Changing an antibody Fv against a Wallemia fascin domain-containing protein

Target, a fascin domain-containing protein from Wallemia: MASAKIVLPNYHKLVLYTDEDKQITSEEGVLLPSSFGSYTTFEILNTHDGKFKLRTNELEAGYVSCNERGLYLGSSFVDADQFEVHLNTTNDTFTLLSTSRNVKSTGRPVYVSLNPPIKI

Starting Fv, with VH and VL each numbered sequentially: VH: QVQLVQSGAEVKKPGASVKVSCKASGYTFAEYPINWVRQAPGQGLEWMGEIVSEDVPPYYDEKFQGRVTMTRDTSISTAYMELSRLRSDDTAVYYCARDNDPHGPTFAYWGQGTTVTVSS VL: DIQMTQSPSFLSASVGDRVTITCRASQSISKFLAWYQQKPEKAPKRLIYKASTLESGVPSRFSGSGSGTEFTLTISSLQPEDFATYYCQQYKQLPLTFGQGTKLEIK

Folding the sequences together gives this model.
Amino acid sequence: MASAKIVLPNYHKLVLYTDEDKQITSEEGVLLPSSFGSYTTFEILNTHDGKFKLRTNELEAGYVSCNERGLYLGSSFVDADQFEVHLNTTNDTFTLLSTSRNVKSTGRPVYVSLNPPIKI
Amino acid sequence: QVQLVQSGAEVKKPGASVKVSCKASGYTFAEYPINWVRQAPGQGLEWMGEIVSEDVPPYYDEKFQGRVTMTRDTSISTAYMELSRLRSDDTAVYYCARDNDPHGPTFAYWGQGTTVTVSS
Amino acid sequence: DIQMTQSPSFLSASVGDRVTITCRASQSISKFLAWYQQKPEKAPKRLIYKASTLESGVPSRFSGSGSGTEFTLTISSLQPEDFATYYCQQYKQLPLTFGQGTKLEIK
Repeated sequence: MASAKIVLPNYHKLVLYTDEDKQITSEEGVLLPSSFGSYTTFEILNTHDGKFKLRTNELEAGYVSCNERGLYLGSSFVDADQFEVHLNTTNDTFTLLSTSRNVKSTGRPVYVSLNPPIKI
Repeated sequence: QVQLVQSGAEVKKPGASVKVSCKASGYTFAEYPINWVRQAPGQGLEWMGEIVSEDVPPYYDEKFQGRVTMTRDTSISTAYMELSRLRSDDTAVYYCARDNDPHGPTFAYWGQGTTVTVSS
Repeated sequence: DIQMTQSPSFLSASVGDRVTITCRASQSISKFLAWYQQKPEKAPKRLIYKASTLESGVPSRFSGSGSGTEFTLTISSLQPEDFATYYCQQYKQLPLTFGQGTKLEIK
């Protein structure tokens, strides 16, 4: 598996998927797999060094962070996690990686969907 | 306790530039985006753009792209909007605004407005 | 861009009346709509967000409803201080857009 850093267009919207191809929704500030129809998108807020933060204002508003239980929405831009995208060239998918924490996520993998997929 | 205090009225000639300031108090400035909205005499509200942080490039409405520059200086809790190549139809009251929610893109708090008059 | 259209543009009513202002979006905005009240020479004041959530301190005679493309602001019993112009605003996506406004006058 090859991986490479990708710089995404600022303010571009992402759809996030689990490894079971479920889109992401939010409830009570928690980001969850959606079973049917209800999902949210996220805006890219590029910061520096090819890293970015994610914001949503659709189902619920917030900045995306990660803890040991998975992804959640917080209220502080300053405290929000930074992310980068890791391209999986085997299946042309992207994996969202938190770069602002030393804490390993214990939740399900989250894929990033861009239309069209980017190949390195 | 949240206050947004704007700079005073300006009279400008066509072709000039104007820079409006918005000084914030009563909250942690760095945690909240600042939006700019204008209102021409007898007209409705017109969103101009959003600046999230010093590190993220602002989003400008297409109508103002190329003429507007939004900046912020966290050290003095102040946001700025500069509009260049002024025309008579830029005569308006200019507002800065922010939400109650640091990630919300609606406007719970507004500055008092800055009247900019562009006349020959 | 999402266009917001308010109706009516002008409304005249008596104290005690029930008034309804509508706002239509050119595409679905789910429930991401706010309502503002603006009095002459003043900055707008947010009344409602998420289509139906009333701001703290706003009188309960104000209510909002709707989702998708059609939204309403209702004042159940009009008071003299409700004379103002009212705006809807979508916040589903950038650029943020306002309706053109509804001027409410008291007879």

All structures and binding effects here are model predictions, and experiments might show something different.

1. What does VH P57T/VH H103W/VL Q93W do to the starting design, our first template? Predicted affinity falls, so the template stays. In it, the VH Pro57 backbone hydrogen-bonds to target Tyr11, VH His103 bonds to the backbone of target Ala61 and Gly62, and VL Gln93 only grazes target Lys13. The variant cannot be placed reliably, and the loss cannot be pinned on any one change.

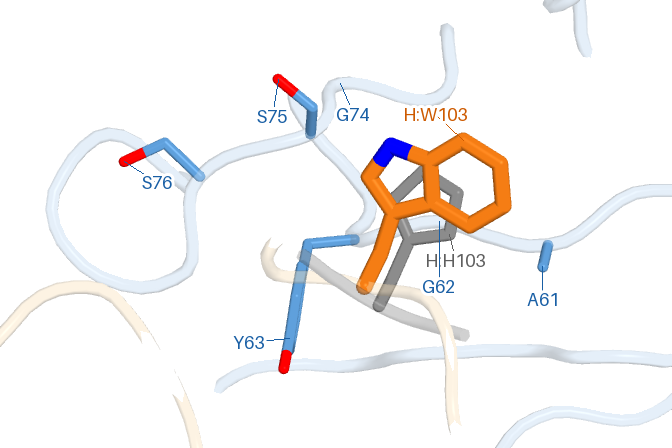
VH H103W near target Ala61, Gly62, Tyr63 and Ser75, with the old side chain gray, the new one orange and target residues blue. These views use one predicted model apiece and draw its polar contacts as dashes; the description keeps to bonds found in a majority of the models.

2. What comes of adding a hydroxyl with VL F32Y? The change is expected to reduce affinity and is dropped. VL Phe32 rests against target Asn57 and Glu58. There may be no room for a longer side chain, though the variant's position is too uncertain to confirm this.

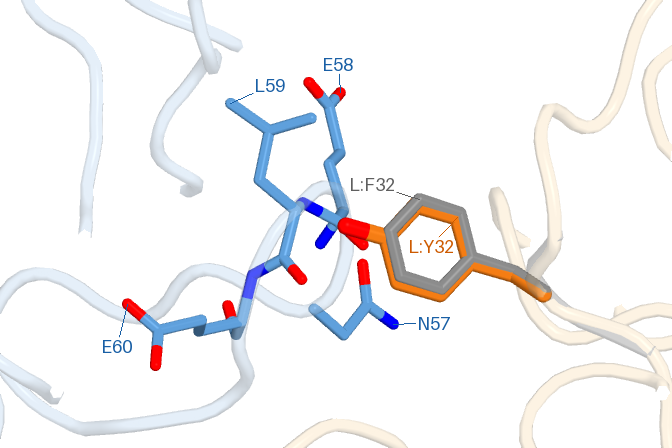
VL F32Y laid onto the template's pose, beside target Asn57 and Glu58.

3. How does VL F32L fare at the same position? Predicted affinity rises, and this becomes the template. Leucine stays against target Glu58 but gives up the packing with Asn57. Together with the tyrosine result, this suggests that the spot prefers something smaller than a six-membered aromatic ring.

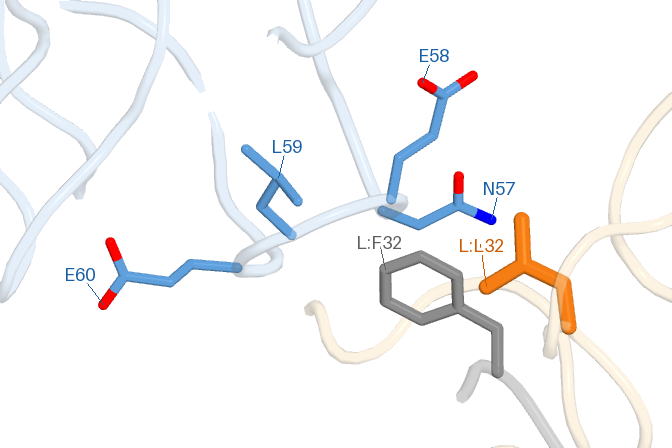
VL F32L beside target Asn57 and Glu58.

4. What happens with VH P33E in CDR-H1? Predicted affinity falls sharply, and the template is kept. VH Pro33 only brushes target Arg55 and Tyr63, and the glutamate variant has no dependable pose. Such light contacts do not explain the loss; proline may instead help shape the loop.

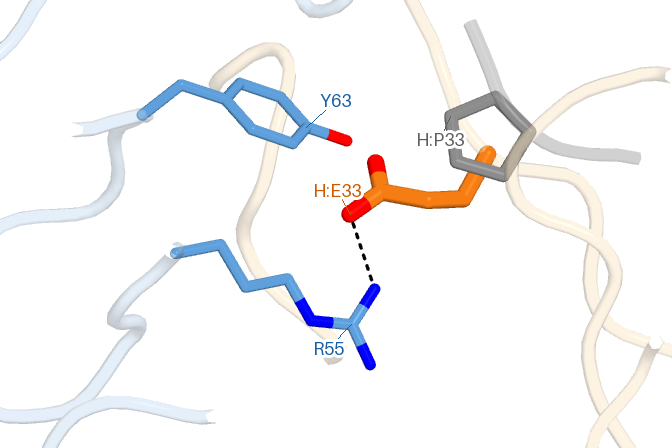
VH P33E near target Arg55 and Tyr63.

5. What about VH S53F/VH Y59D/VL Y91F? This set is expected to reduce affinity greatly and is discarded. In the template, VH Ser53 lies against target Phe77, VH Tyr59 against target Tyr11, and the VL Tyr91 backbone bonds to target Asn57. Crowding at Phe77 or lost ring packing at Tyr11 could contribute, but the new contacts cannot be modelled with confidence.

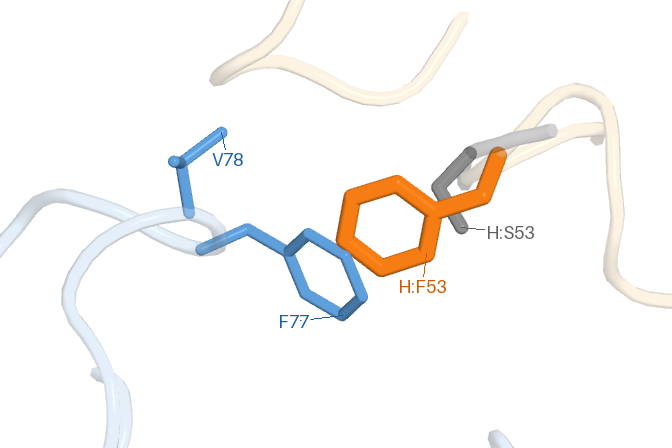
VH S53F laid onto the template's pose, near target Phe77 and Val78.

6. What does VH Y59R do on its own? Predicted affinity falls steeply, so tyrosine stays. The change trades a ring resting on target Tyr11 for a flexible, charged chain, and no trustworthy pose emerges. Since aspartate here was also part of a large loss, the position probably needs its aromatic packing.

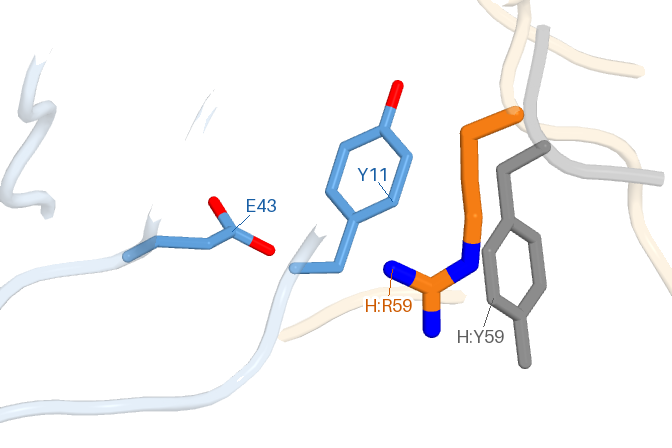
VH Y59R near target Tyr11 and Glu43.

7. How does VH E31D/P33E/P102S compare with the template? It is expected to reduce affinity greatly and is set aside. VH Glu31 and Pro102 sit against target Ser76 and Ser75 respectively, while the variant's contacts are uncertain. P33E alone already brings a large loss, so this step says little about the other two changes.

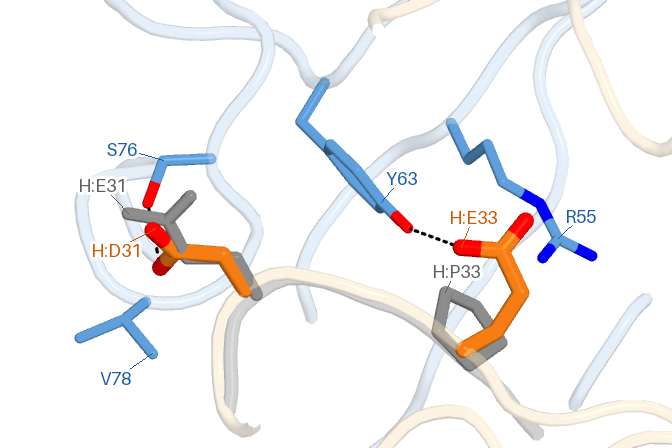
VH E31D/P33E near target Arg55, Tyr63, Ser76 and Val78.

8. What follows from VH P57D in CDR-H2? Predicted affinity rises sharply, and the change joins VL F32L in the template. Aspartate keeps the backbone hydrogen bond to target Tyr11 and adds a bond to target His48, which proline's side chain cannot make. Nearby, VH Asp55 gains a backbone-to-backbone bond with His48. The gain plausibly comes from fastening the loop to this histidine.

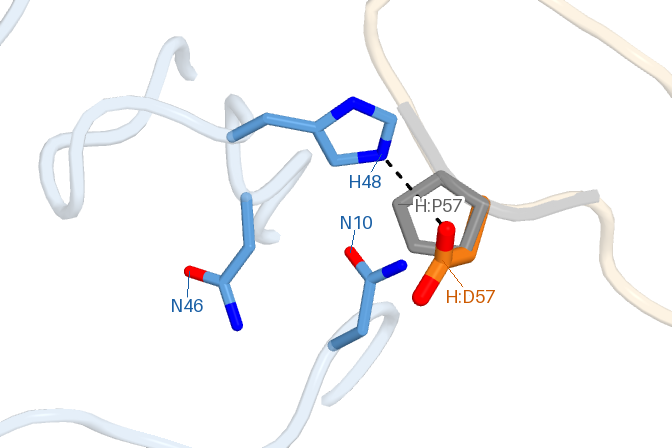
VH P57D near target Asn10, Asn46 and His48.

9. Where does VH V52I/VH Y59W/VL Y91E lead? Predicted affinity falls, leaving the template as it is. VH Ile52 keeps valine's contacts with target Leu45 and Phe77 and also reaches Tyr11, against which VH Trp59 still packs. VL Glu91 loses the backbone bond to target Asn57, although VL Lys50 picks up a bond to that residue. New contacts evidently do not guarantee a gain, and the responsible change is not isolated.

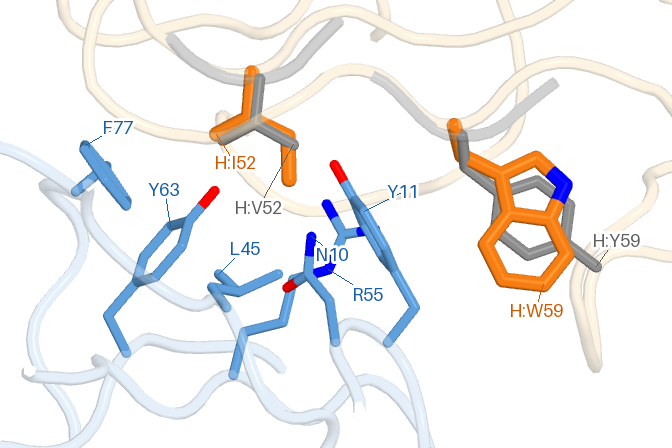
VH V52I/Y59W near target Tyr11, Leu45 and Phe77.

10. What is the effect of reversing a charge with VH D55R? The reversal is expected to reduce affinity greatly and is not kept. The residue's backbone still bonds to target His48, but arginine brings a positive charge close to target Lys53. Repulsion there is the likely cost.

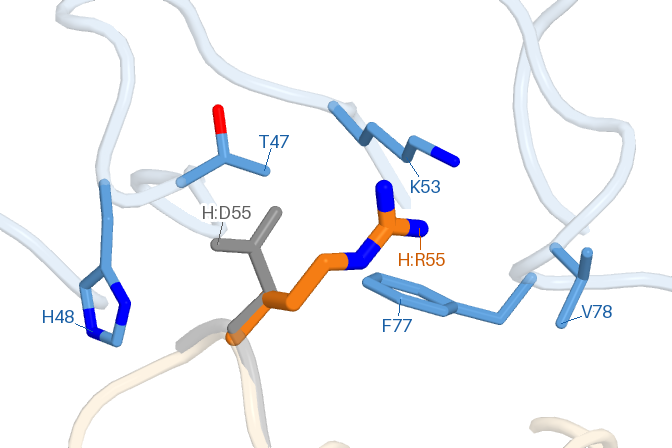
VH D55R near target His48 and Lys53.

11. And VH V56G, next door? Predicted affinity falls a long way, so valine remains. It nestles against target Leu45 and Phe77, a hydrophobic patch that glycine has no side chain to cover. Glycine may also loosen the loop, though both explanations are inferences because the variant cannot be positioned reliably.

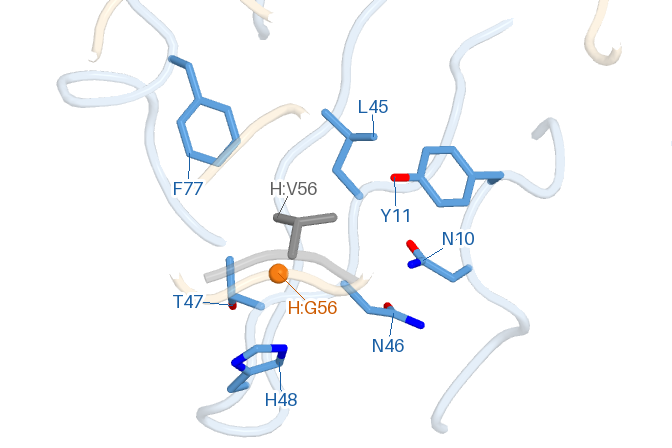
VH V56G laid onto the template's pose, near target Leu45 and Phe77.

12. What does glycine do in CDR-H3, as VH P102G? Predicted affinity is about unchanged, and the template stands. Proline touches target Ser75 and bonds through its backbone to Tyr63, whereas glycine only skims Ala61. VH His103 also loses its packing with target Ala61, Gly62 and Tyr63. The contacts do not explain the even outcome, unless they contribute little.

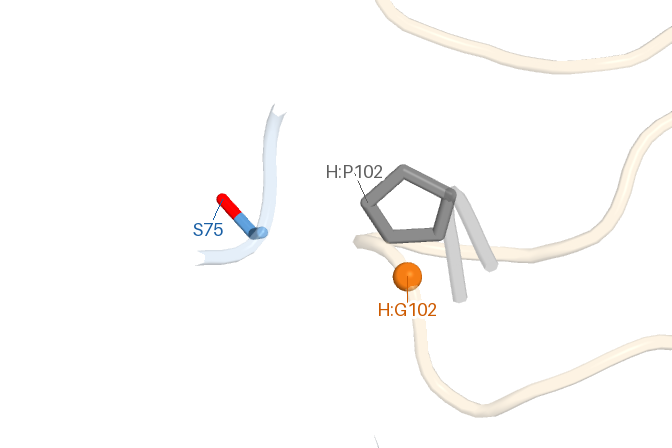
VH P102G beside target Ser75.

13. How does VH V52E/D57I/H103F turn out? Predicted affinity falls heavily, and none of it is carried forward. VH Glu52 adds a salt bridge to target Arg55 and a hydrogen bond to Tyr63, but puts a charge against hydrophobic Leu45 and Phe77. VH Ile57 exchanges the bonds to target Tyr11 and His48 for backbone bonds to Asn10 and Asn46. VH Phe103 loses histidine's bonds to target Ala61 and Gly62, and gains a backbone bond to Asn57 while VL Tyr91 loses its own. Burying a charge or losing the original bonds may outweigh the additions.

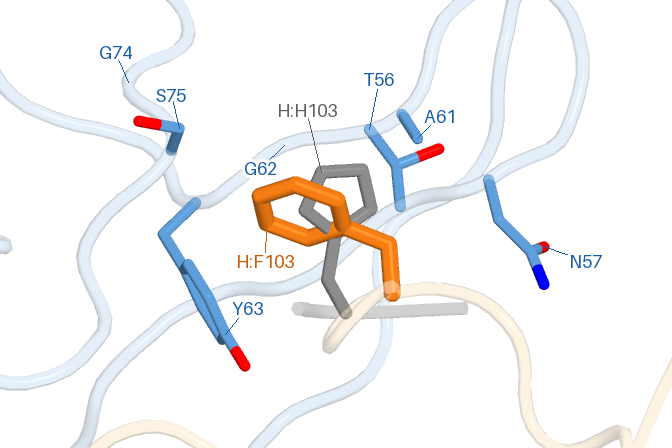
VH H103F near target Asn57, Ala61, Gly62 and Tyr63.

14. What results from VH P105R/VL L32H/VL Q93D? The combination is expected to enhance affinity and becomes the template. VH Arg105 keeps proline's contact with target Asn57 and forms a salt bridge with Glu43, despite lying near target Arg55. VL His32 bonds to the backbone of target Asn57 and Glu58, where leucine offered only packing. VL Asp93 forms a salt bridge with target Lys13, where glutamine had no steady contact. Some contacts go, including VH Val52 with target Leu45 and VH Pro102 with target Tyr63. Better polar pairing probably explains the gain, but no single change can take the credit.

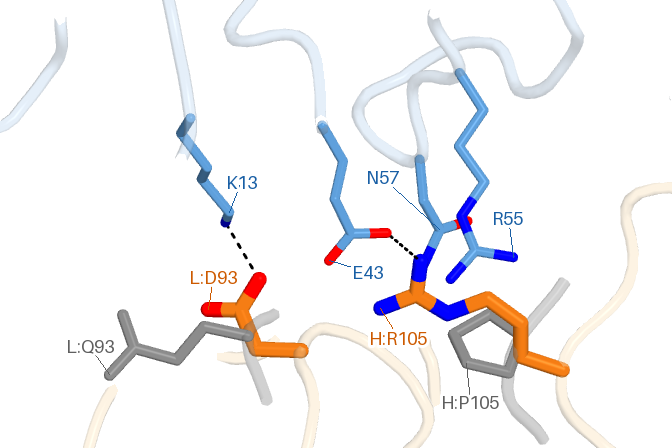
VH P105R/VL Q93D near target Lys13, Glu43, Arg55 and Asn57.

The best design overall carries VH P57D/P105R and VL F32H/Q93D, with predicted affinity far above the start and a confidently modelled interface: VH: QVQLVQSGAEVKKPGASVKVSCKASGYTFAEYPINWVRQAPGQGLEWMGEIVSEDVDPYYDEKFQGRVTMTRDTSISTAYMELSRLRSDDTAVYYCARDNDPHGRTFAYWGQGTTVTVSS VL: DIQMTQSPSFLSASVGDRVTITCRASQSISKHLAWYQQKPEKAPKRLIYKASTLESGVPSRFSGSGSGTEFTLTISSLQPEDFATYYCQQYKDLPLTFGQGTKLEIK

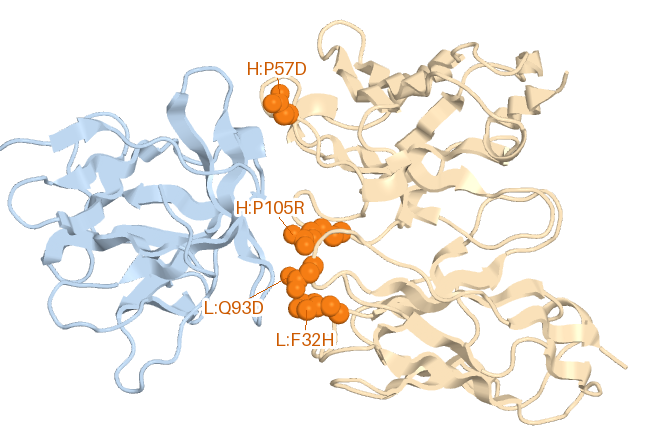
The whole final complex, with the target pale blue, the binder pale orange and side chains that differ from the start as orange spheres.

What does this target want from a binder? The predictions favor a CDR-H2 that combines hydrophobic packing with hydrogen bonds. VH Val56 covers target Leu45 and Phe77, with VH Val52 and Ser53 also against Phe77, and aromatic VH Tyr59 meets target Tyr11. VH Asp57, the clearest single gain, holds target His48 together with the VH Asp55 backbone.

Around this, they favor complementary charges: VH Glu50 with target Arg55, VH Arg105 with target Glu43, VL Lys92 with target Glu58, and VL Asp93 with target Lys13. VL position 32 does better with a moderately sized residue such as leucine or histidine. The support for VH Arg105, VL His32 and VL Asp93 applies only to the group, and VH Glu50 and VL Lys92 are never varied.

The predictions argue against arginine at VH 55 or 59, glycine at VH 56, glutamate at VH 33 and tyrosine at VL 32.